# An antibody interface around an arginine of a TRAM domain-containing protein

An arginine projecting from a loop marked the site on the target, a TRAM domain-containing protein from Verrucomicrobiota. Both chains of the starting antibody Fv met this residue. All structures and binding outcomes described here were computed, and none came from an experiment.

Target sequence: MQRPKVDDQLTLLTDTGKAEALCAEVLDDPAVEDGIILKVLARGSFERGQQCWIEDEDGSKIGATVKGVEPKQTIDTEVTLSAVLPSE

Starting design: VH: EVQLVQSGAEVKKPGDSLKISCKGSGYTFTDYPIGWVRQKPGKGLEWMGIIDPGNSDTRYSPSSLGQVSISVDKSISTAYLQWSSLKASDTAMYYCARLYYDESLGRYSPAFGYWGQGTLVTVSS VL: QSVLTQPPSVSAAPGQKVTISCSGSNSNIAVMGASWYQQLPETAPKLLIYENDERFSGIPDRFSGSKSGTSATLGITGLQTGDEADYYCGTYDVRKEVHVFGTGTKVTVL

Structure prediction before any mutation:
Amino acid sequence: MQRPKVDDQLTLLTDTGKAEALCAEVLDDPAVEDGIILKVLARGSFERGQQCWIEDEDGSKIGATVKGVEPKQTIDTEVTLSAVLPSE
Amino acid sequence: EVQLVQSGAEVKKPGDSLKISCKGSGYTFTDYPIGWVRQKPGKGLEWMGIIDPGNSDTRYSPSSLGQVSISVDKSISTAYLQWSSLKASDTAMYYCARLYYDESLGRYSPAFGYWGQGTLVTVSS
Amino acid sequence: QSVLTQPPSVSAAPGQKVTISCSGSNSNIAVMGASWYQQLPETAPKLLIYENDERFSGIPDRFSGSKSGTSATLGITGLQTGDEADYYCGTYDVRKEVHVFGTGTKVTVL
Repeated sequence: MQRPKVDDQLTLLTDTGKAEALCAEVLDDPAVEDGIILKVLARGSFERGQQCWIEDEDGSKIGATVKGVEPKQTIDTEVTLSAVLPSE
Repeated sequence: EVQLVQSGAEVKKPGDSLKISCKGSGYTFTDYPIGWVRQKPGKGLEWMGIIDPGNSDTRYSPSSLGQVSISVDKSISTAYLQWSSLKASDTAMYYCARLYYDESLGRYSPAFGYWGQGTLVTVSS
Repeated sequence: QSVLTQPPSVSAAPGQKVTISCSGSNSNIAVMGASWYQQLPETAPKLLIYENDERFSGIPDRFSGSKSGTSATLGITGLQTGDEADYYCGTYDVRKEVHVFGTGTKVTVL
């Protein structure tokens, strides 16, 4: 999976289902080789520590951990994820 | 039966104040956000803002922010749209609409399932 | 700019099918899905479709919806003279934090 860009459409895959998400921010994680921190805007319920997959529009997947959950409005939530991009 | 009943038509002059109402019945008023939608003569639908009656959390469109006020009175299950000083460009039909809760998905949908009959506001000199 | 673009008008003979497109973006249609409304002359809008393809209560199955990427489509089969109306798509834009309606499509039955 390539590094996500701001405004990319992503899918979060959890034990309970799928959630469509908009990539709002992408940062490097300086403590982790090839690590990234993502902020996404999504629908659904998420918990800190939850494991999920991030799927891009090509169907490529990476594993991620929910690091933060901030409700935005009645119908959307900001989710902070940590993930490690695969090497070439 | 879910119903949204709006106050009657208004004929006003520029500079007048106005408060129009939308009374909800047949459901728990505080459980569903109420939006206001404007339709100017011959034009399409324009979302103006929305209020969560449970906590009074209110959001406005950029064009409505600072121009109108949205409020509720929970004791009478009523939402309001209010102007302190009307303009001729405020001539429009105004609808209230209730956000839809999808029971099968257990979440609010970004859709308005129930609509009031509309309140025509005419502002002319 | 949150704009949902629809064709201004479509027309067909009774019994035919029409489709109406709604063009949005990643921050709205793609993430939040689409809803569709019918507005008959001199009446309030009525919800037809929510969550892209779910019919609202009482809506006949002649009305259907779909989403592909950033675009949504309303289909009306078995077109009737009572279907002459304005049709609007709707969504929520997560970046701008606004509800948005489409530009509207007038359906004419020939």

Antibody residues are labelled heavy or light and numbered sequentially along each chain. The arginine, target Arg43, formed a salt bridge with light Glu51 and lay against light Met32 and heavy Arg107. On the target's strands, Leu22 and Leu41 offered a hydrophobic surface to the light chain, while the target loop from Lys72 to Asp76 met both chains. In each round a script edited the best design so far, called the parent.

## CDR-L1 and the surroundings of target Arg43

Round 1 combined heavy Ser109 to Thr with light Ala30 to Val, Val31 to Ile and Met32 to Phe, and predicted binding was essentially unchanged. Light Ile31 covered the same strand residues as valine, and light Phe32 extended to target Asp76. Heavy Arg107 gained a salt bridge with target Glu20, but light positions 26, 30 and 32 lost their hydrogen bonds. Gains and losses may have cancelled, and the parent was kept.

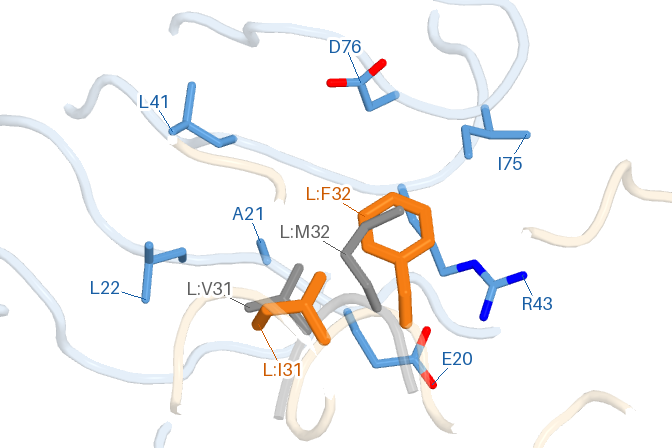
Light Val31 to Ile and Met32 to Phe near target Leu22, Arg43 and Ile75, with old side chains gray, new ones orange and target residues blue. Dashes in these pictures mark polar contacts in a single prediction; the description keeps to bonds found in a majority of the models.

In round 2, heavy Tyr108 to Phe was predicted to be neutral and was not adopted. This CDR-H3 ring still rested on target Thr74, although its backbone hydrogen bond to target Arg43 disappeared. The hydroxyl therefore seemed dispensable.

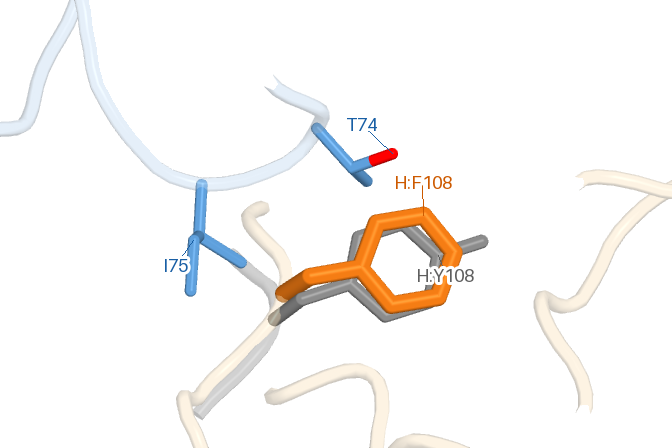
Heavy Tyr108 to Phe beside target Thr74 and Ile75.

Round 3 changed light Asn26 to His, which was computed to be unfavorable. Histidine preserved the hydrogen bond from CDR-L1 to the backbone of target Asp7, so the contacts did not explain the decline.

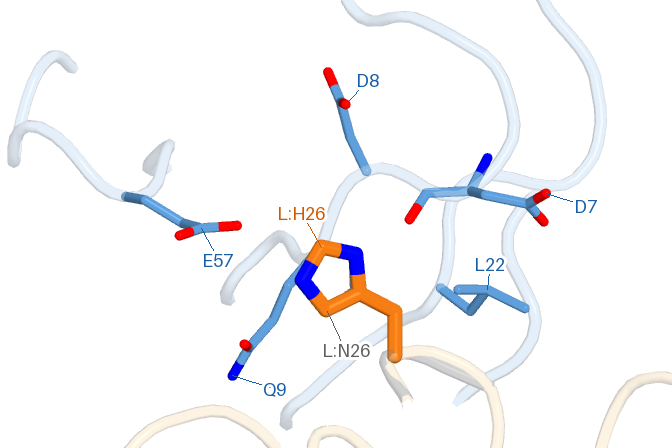
Light Asn26 to His near target Asp7, Asp8 and Gln9.

Light Met32 to Gln and Tyr92 to Gln, in round 4, reduced predicted binding. Light Gln32 added a hydrogen bond to target Arg43 but no longer lay against target Ile75, which light Gln92 still touched. Polar amides may have covered that isoleucine less well than methionine and an aromatic ring, though neither edit was tested alone.

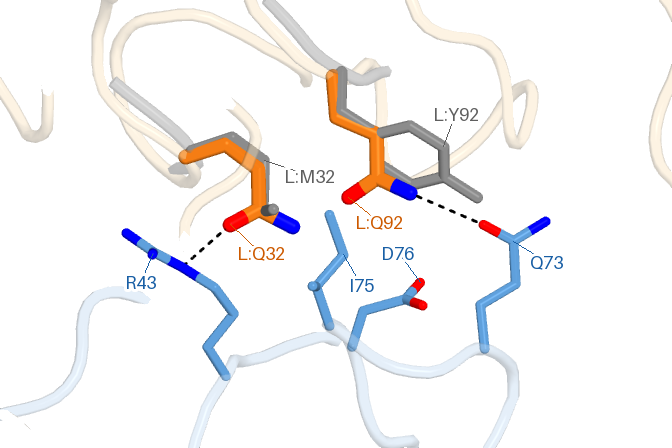
Light Met32 to Gln and Tyr92 to Gln around target Arg43, Ile75 and Asp76.

Round 5 tried light Asn26 to Tyr and left predicted binding about level. The tyrosine gave up target Asp7 to lie across target Gln9 and Glu20 to Leu22, hydrogen bonding to Glu20 and the backbones of Leu10 and Ala21. Neighboring light Ser27 and Ala30 lost their packing, perhaps offsetting the gain. The starting design remained the parent.

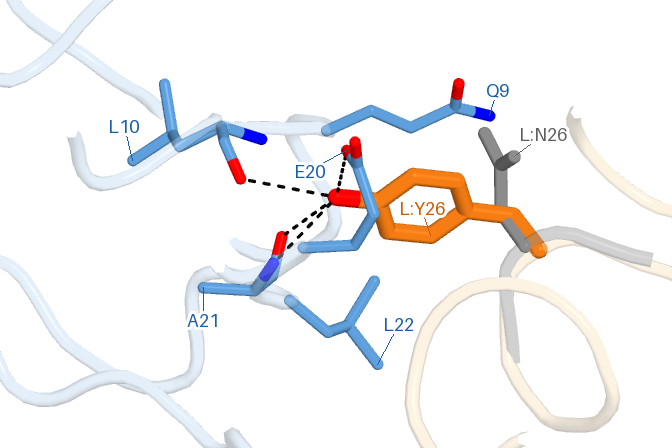
Light Asn26 to Tyr near target Gln9, Glu20 and Leu22, with the old binder laid onto the new pose.

## CDR-L3, CDR-H3 and the target's leucine patch

Round 6 paired light Asn26 to Phe with light Val94 to Arg, and the variant was far less likely to bind, by the model. No reliable pose emerged. In the parent, light Val94 sat against target Leu22, Leu41 and Asp76, where a long, charged side chain might fit poorly. The earlier tolerance of tyrosine at light 26 pointed toward the arginine, without isolating it.

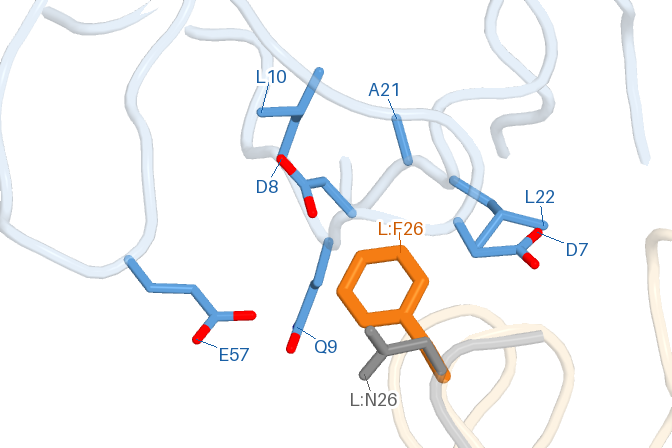
Light Asn26 to Phe near target Asp7, Gln9 and Leu22, with the variant laid onto the parent's pose.

In round 7, heavy Asp52 to Pro and light Val94 to Trp were predicted to be strongly deleterious. Again the antibody could not be placed with confidence. Tryptophan may have crowded the target's leucines, or proline may have distorted CDR-H2, where the aspartate had only grazed target Thr74.

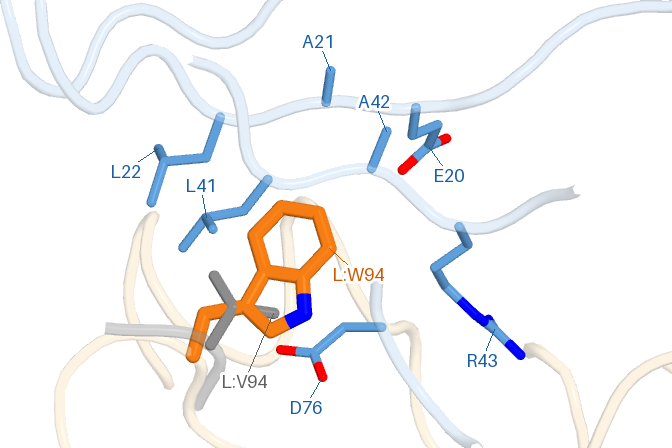
Light Val94 to Trp beside target Leu22, Leu41 and Asp76.

Heavy Arg107 to Tyr, the sole edit of round 8, improved predicted binding and gave a new parent. The arginine had held its positive charge close to target Arg43. Tyrosine kept that packing and extended it to target Gly44. A neutral ring plausibly relieved the repulsion while offering the flat face that a guanidinium group favors.

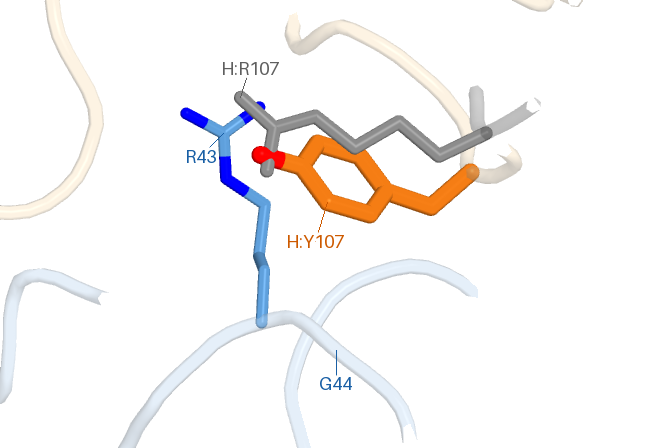
Heavy Arg107 to Tyr beside target Arg43 and Gly44.

Round 9 brought together heavy Tyr108 to Phe and light Met32 to Phe, Val94 to Ala and Lys96 to Arg. The set was computed to be favorable and was carried forward. Light Phe32 retained methionine's contacts, including the backbone hydrogen bond to target Arg43, and also reached target Leu41 and Asp76. Light Ala94 touched only Leu41, while light Tyr92 gained a hydrogen bond to Asp76. Heavy Phe108 lay on target Thr74, and light Arg96 made no lasting contact. The smaller alanine may have made room for the ring at light 32, but credit could not be divided.

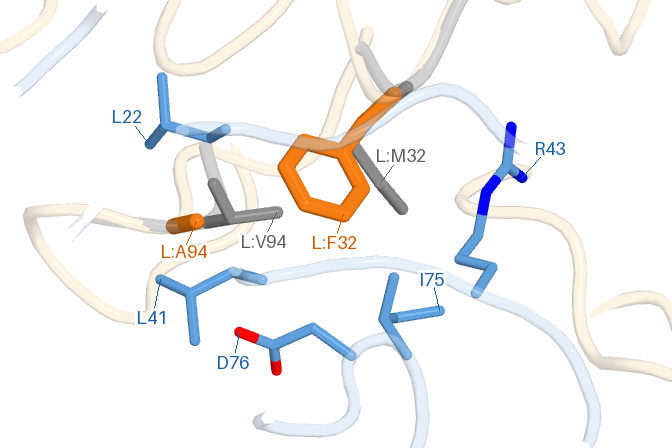
Light Met32 to Phe and Val94 to Ala among target Leu22, Leu41, Arg43 and Asp76.

Round 10 introduced heavy Pro33 to Val and Phe108 to Thr with light Ala30 to Phe and Ala94 to Ile. Predicted binding fell sharply, and no dependable pose remained. The heavy edits replaced rings that had rested on target Thr74, while the light edits added bulk beside target Gln9 and Leu41. Either lost packing or crowding could have been responsible.

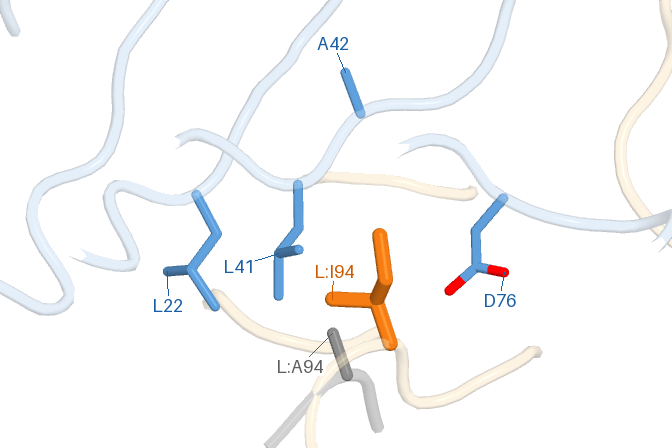
Light Ala94 to Ile near target Leu22, Leu41 and Asp76.

With heavy Asp52 to Phe and light Ala30 to Pro, Val31 to Ile and Ala94 to Pro, the round 11 variant was far inferior by the score. Light Pro30 touched target Gln9 but lacked alanine's backbone hydrogen bond, consistent with proline having no amide hydrogen. Light Ile31 gained a backbone hydrogen bond to target Arg43 as light Phe32 lost its own. Light Pro94 still met target Leu41, and heavy Phe52 found no stable partner. The prolines may have strained the light loops.

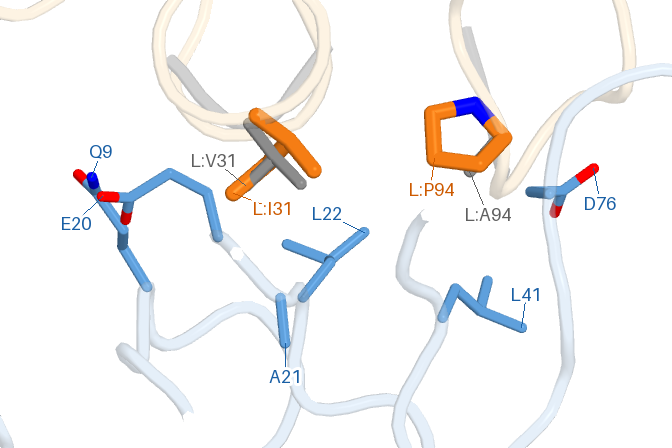
Light Val31 to Ile and Ala94 to Pro near target Gln9, Leu22 and Leu41.

## The target loops around Gly44 and Thr74

Round 12 made the edits heavy Tyr107 to Arg and light His99 to Tyr, which together were predicted to be neutral. The restored arginine again approached target Arg43, but now also formed a salt bridge with target Glu20, which may have compensated for the repulsion. Light Tyr99 lay on target Ile75 as histidine had. The round 9 design stayed the parent.

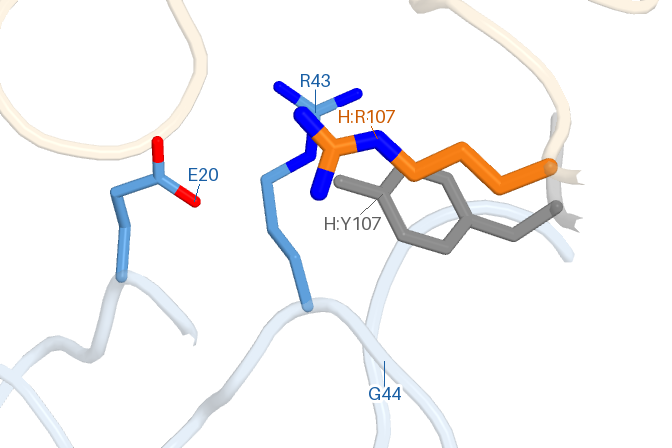
Heavy Tyr107 to Arg with target Glu20, Arg43 and Gly44.

In round 13, heavy Phe108 to Trp and Ser109 to Thr joined light Val31 to Ile and His99 to Asn, and predicted binding was greatly reduced. Light Asn99 largely withdrew from target Ile75, and light Phe32 left target Leu41, though heavy Leu99 gained contact with Ile75. The other edited positions kept their partners. These modest shifts did not account for so large a loss.

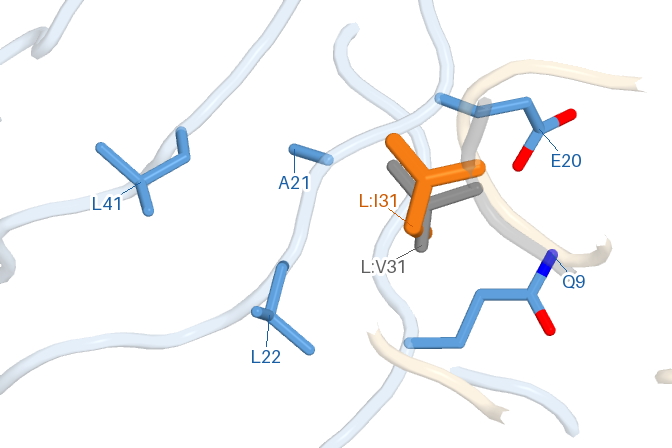
Light Val31 to Ile against target Gln9, Glu20, Ala21 and Leu22.

Heavy Tyr107 to Lys and light Glu97 to Asp were computed to be unfavorable in round 14. Lysine only brushed target Arg43 and Gly44, where tyrosine had packed. At light 97, glutamate had loosely touched target Lys72 and Gln73, whereas the shorter aspartate sat near the like charge of target Asp76. Both lost packing and repulsion may have contributed.

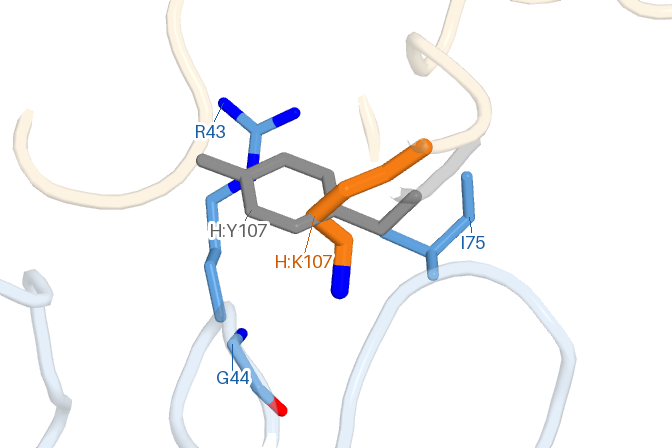
Heavy Tyr107 to Lys near target Arg43, Gly44 and Ile75.

Round 15 changed heavy Asp52 to Phe and Gly113 to Ala, a pair predicted to be beneficial, and both entered the parent. Heavy Phe52 settled on target Thr74 as heavy Pro33 and Phe108 left it. Heavy Asp57 gained a hydrogen bond to target Gln73, and the backbone of heavy Phe108 bonded to target Arg43. The new ring probably suited threonine's methyl group, although it had found no such contact among the edits of round 11. Heavy Ala113 had no steady contact but might have stiffened CDR-H3.

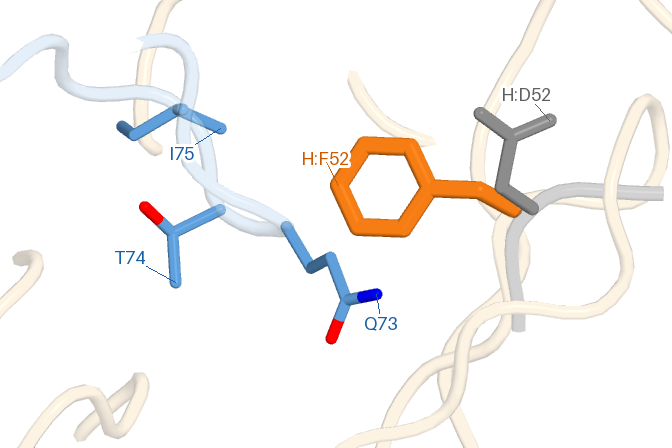
Heavy Asp52 to Phe beside target Gln73, Thr74 and Ile75.

In round 16, heavy Asp57 to Tyr left the design about as likely to bind, by the model, and was not retained. This CDR-H2 residue still packed against target Gln73 but exchanged its hydrogen bond there for contact with target Thr74, while light His99 slipped off target Ile75. The trade appeared roughly even.

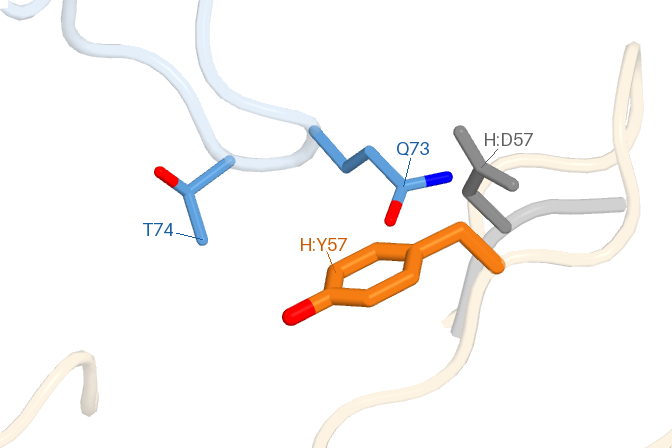
Heavy Asp57 to Tyr beside target Gln73 and Thr74.

## The interface as a whole

The best design came from round 15. It had a confidently modelled interface and was far superior to the start by the score. It carried heavy Asp52 to Phe, Arg107 to Tyr, Tyr108 to Phe and Gly113 to Ala, with light Met32 to Phe, Val94 to Ala and Lys96 to Arg.

Final design: VH: EVQLVQSGAEVKKPGDSLKISCKGSGYTFTDYPIGWVRQKPGKGLEWMGIIFPGNSDTRYSPSSLGQVSISVDKSISTAYLQWSSLKASDTAMYYCARLYYDESLGYFSPAFAYWGQGTLVTVSS VL: QSVLTQPPSVSAAPGQKVTISCSGSNSNIAVFGASWYQQLPETAPKLLIYENDERFSGIPDRFSGSKSGTSATLGITGLQTGDEADYYCGTYDARREVHVFGTGTKVTVL

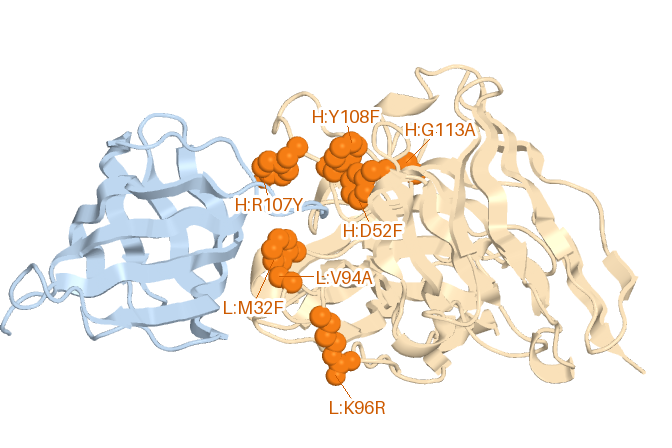
The whole final complex, with the target pale blue, the binder pale orange and side chains that differ from the start as orange spheres.

The predictions favored surrounding target Arg43 with an acid at light 51, aromatic rings at heavy 107 and light 32, and backbone hydrogen bonds from both chains. Heavy Tyr107 was the only gain isolated by a single edit. Along target Thr74 to Asp76, the favored design placed rings at heavy 52 and 108 and light 92 and 99. It covered the target's strands with compact side chains, light Ala30, Val31 and Ala94. Polar contacts completed the site: light Asn26 and Arg95 met target Asp7, light Glu97 paired with target Lys72, and heavy Asp57 and Arg59 bonded to target Gln73.

The predictions disfavored histidine at light 26. The other warnings came from combined edits and were less certain: residues larger than valine at light 94, prolines at light 30 and 94, amides replacing the side chains that covered target Ile75, and uncompensated like charges beside target Arg43 or Asp76.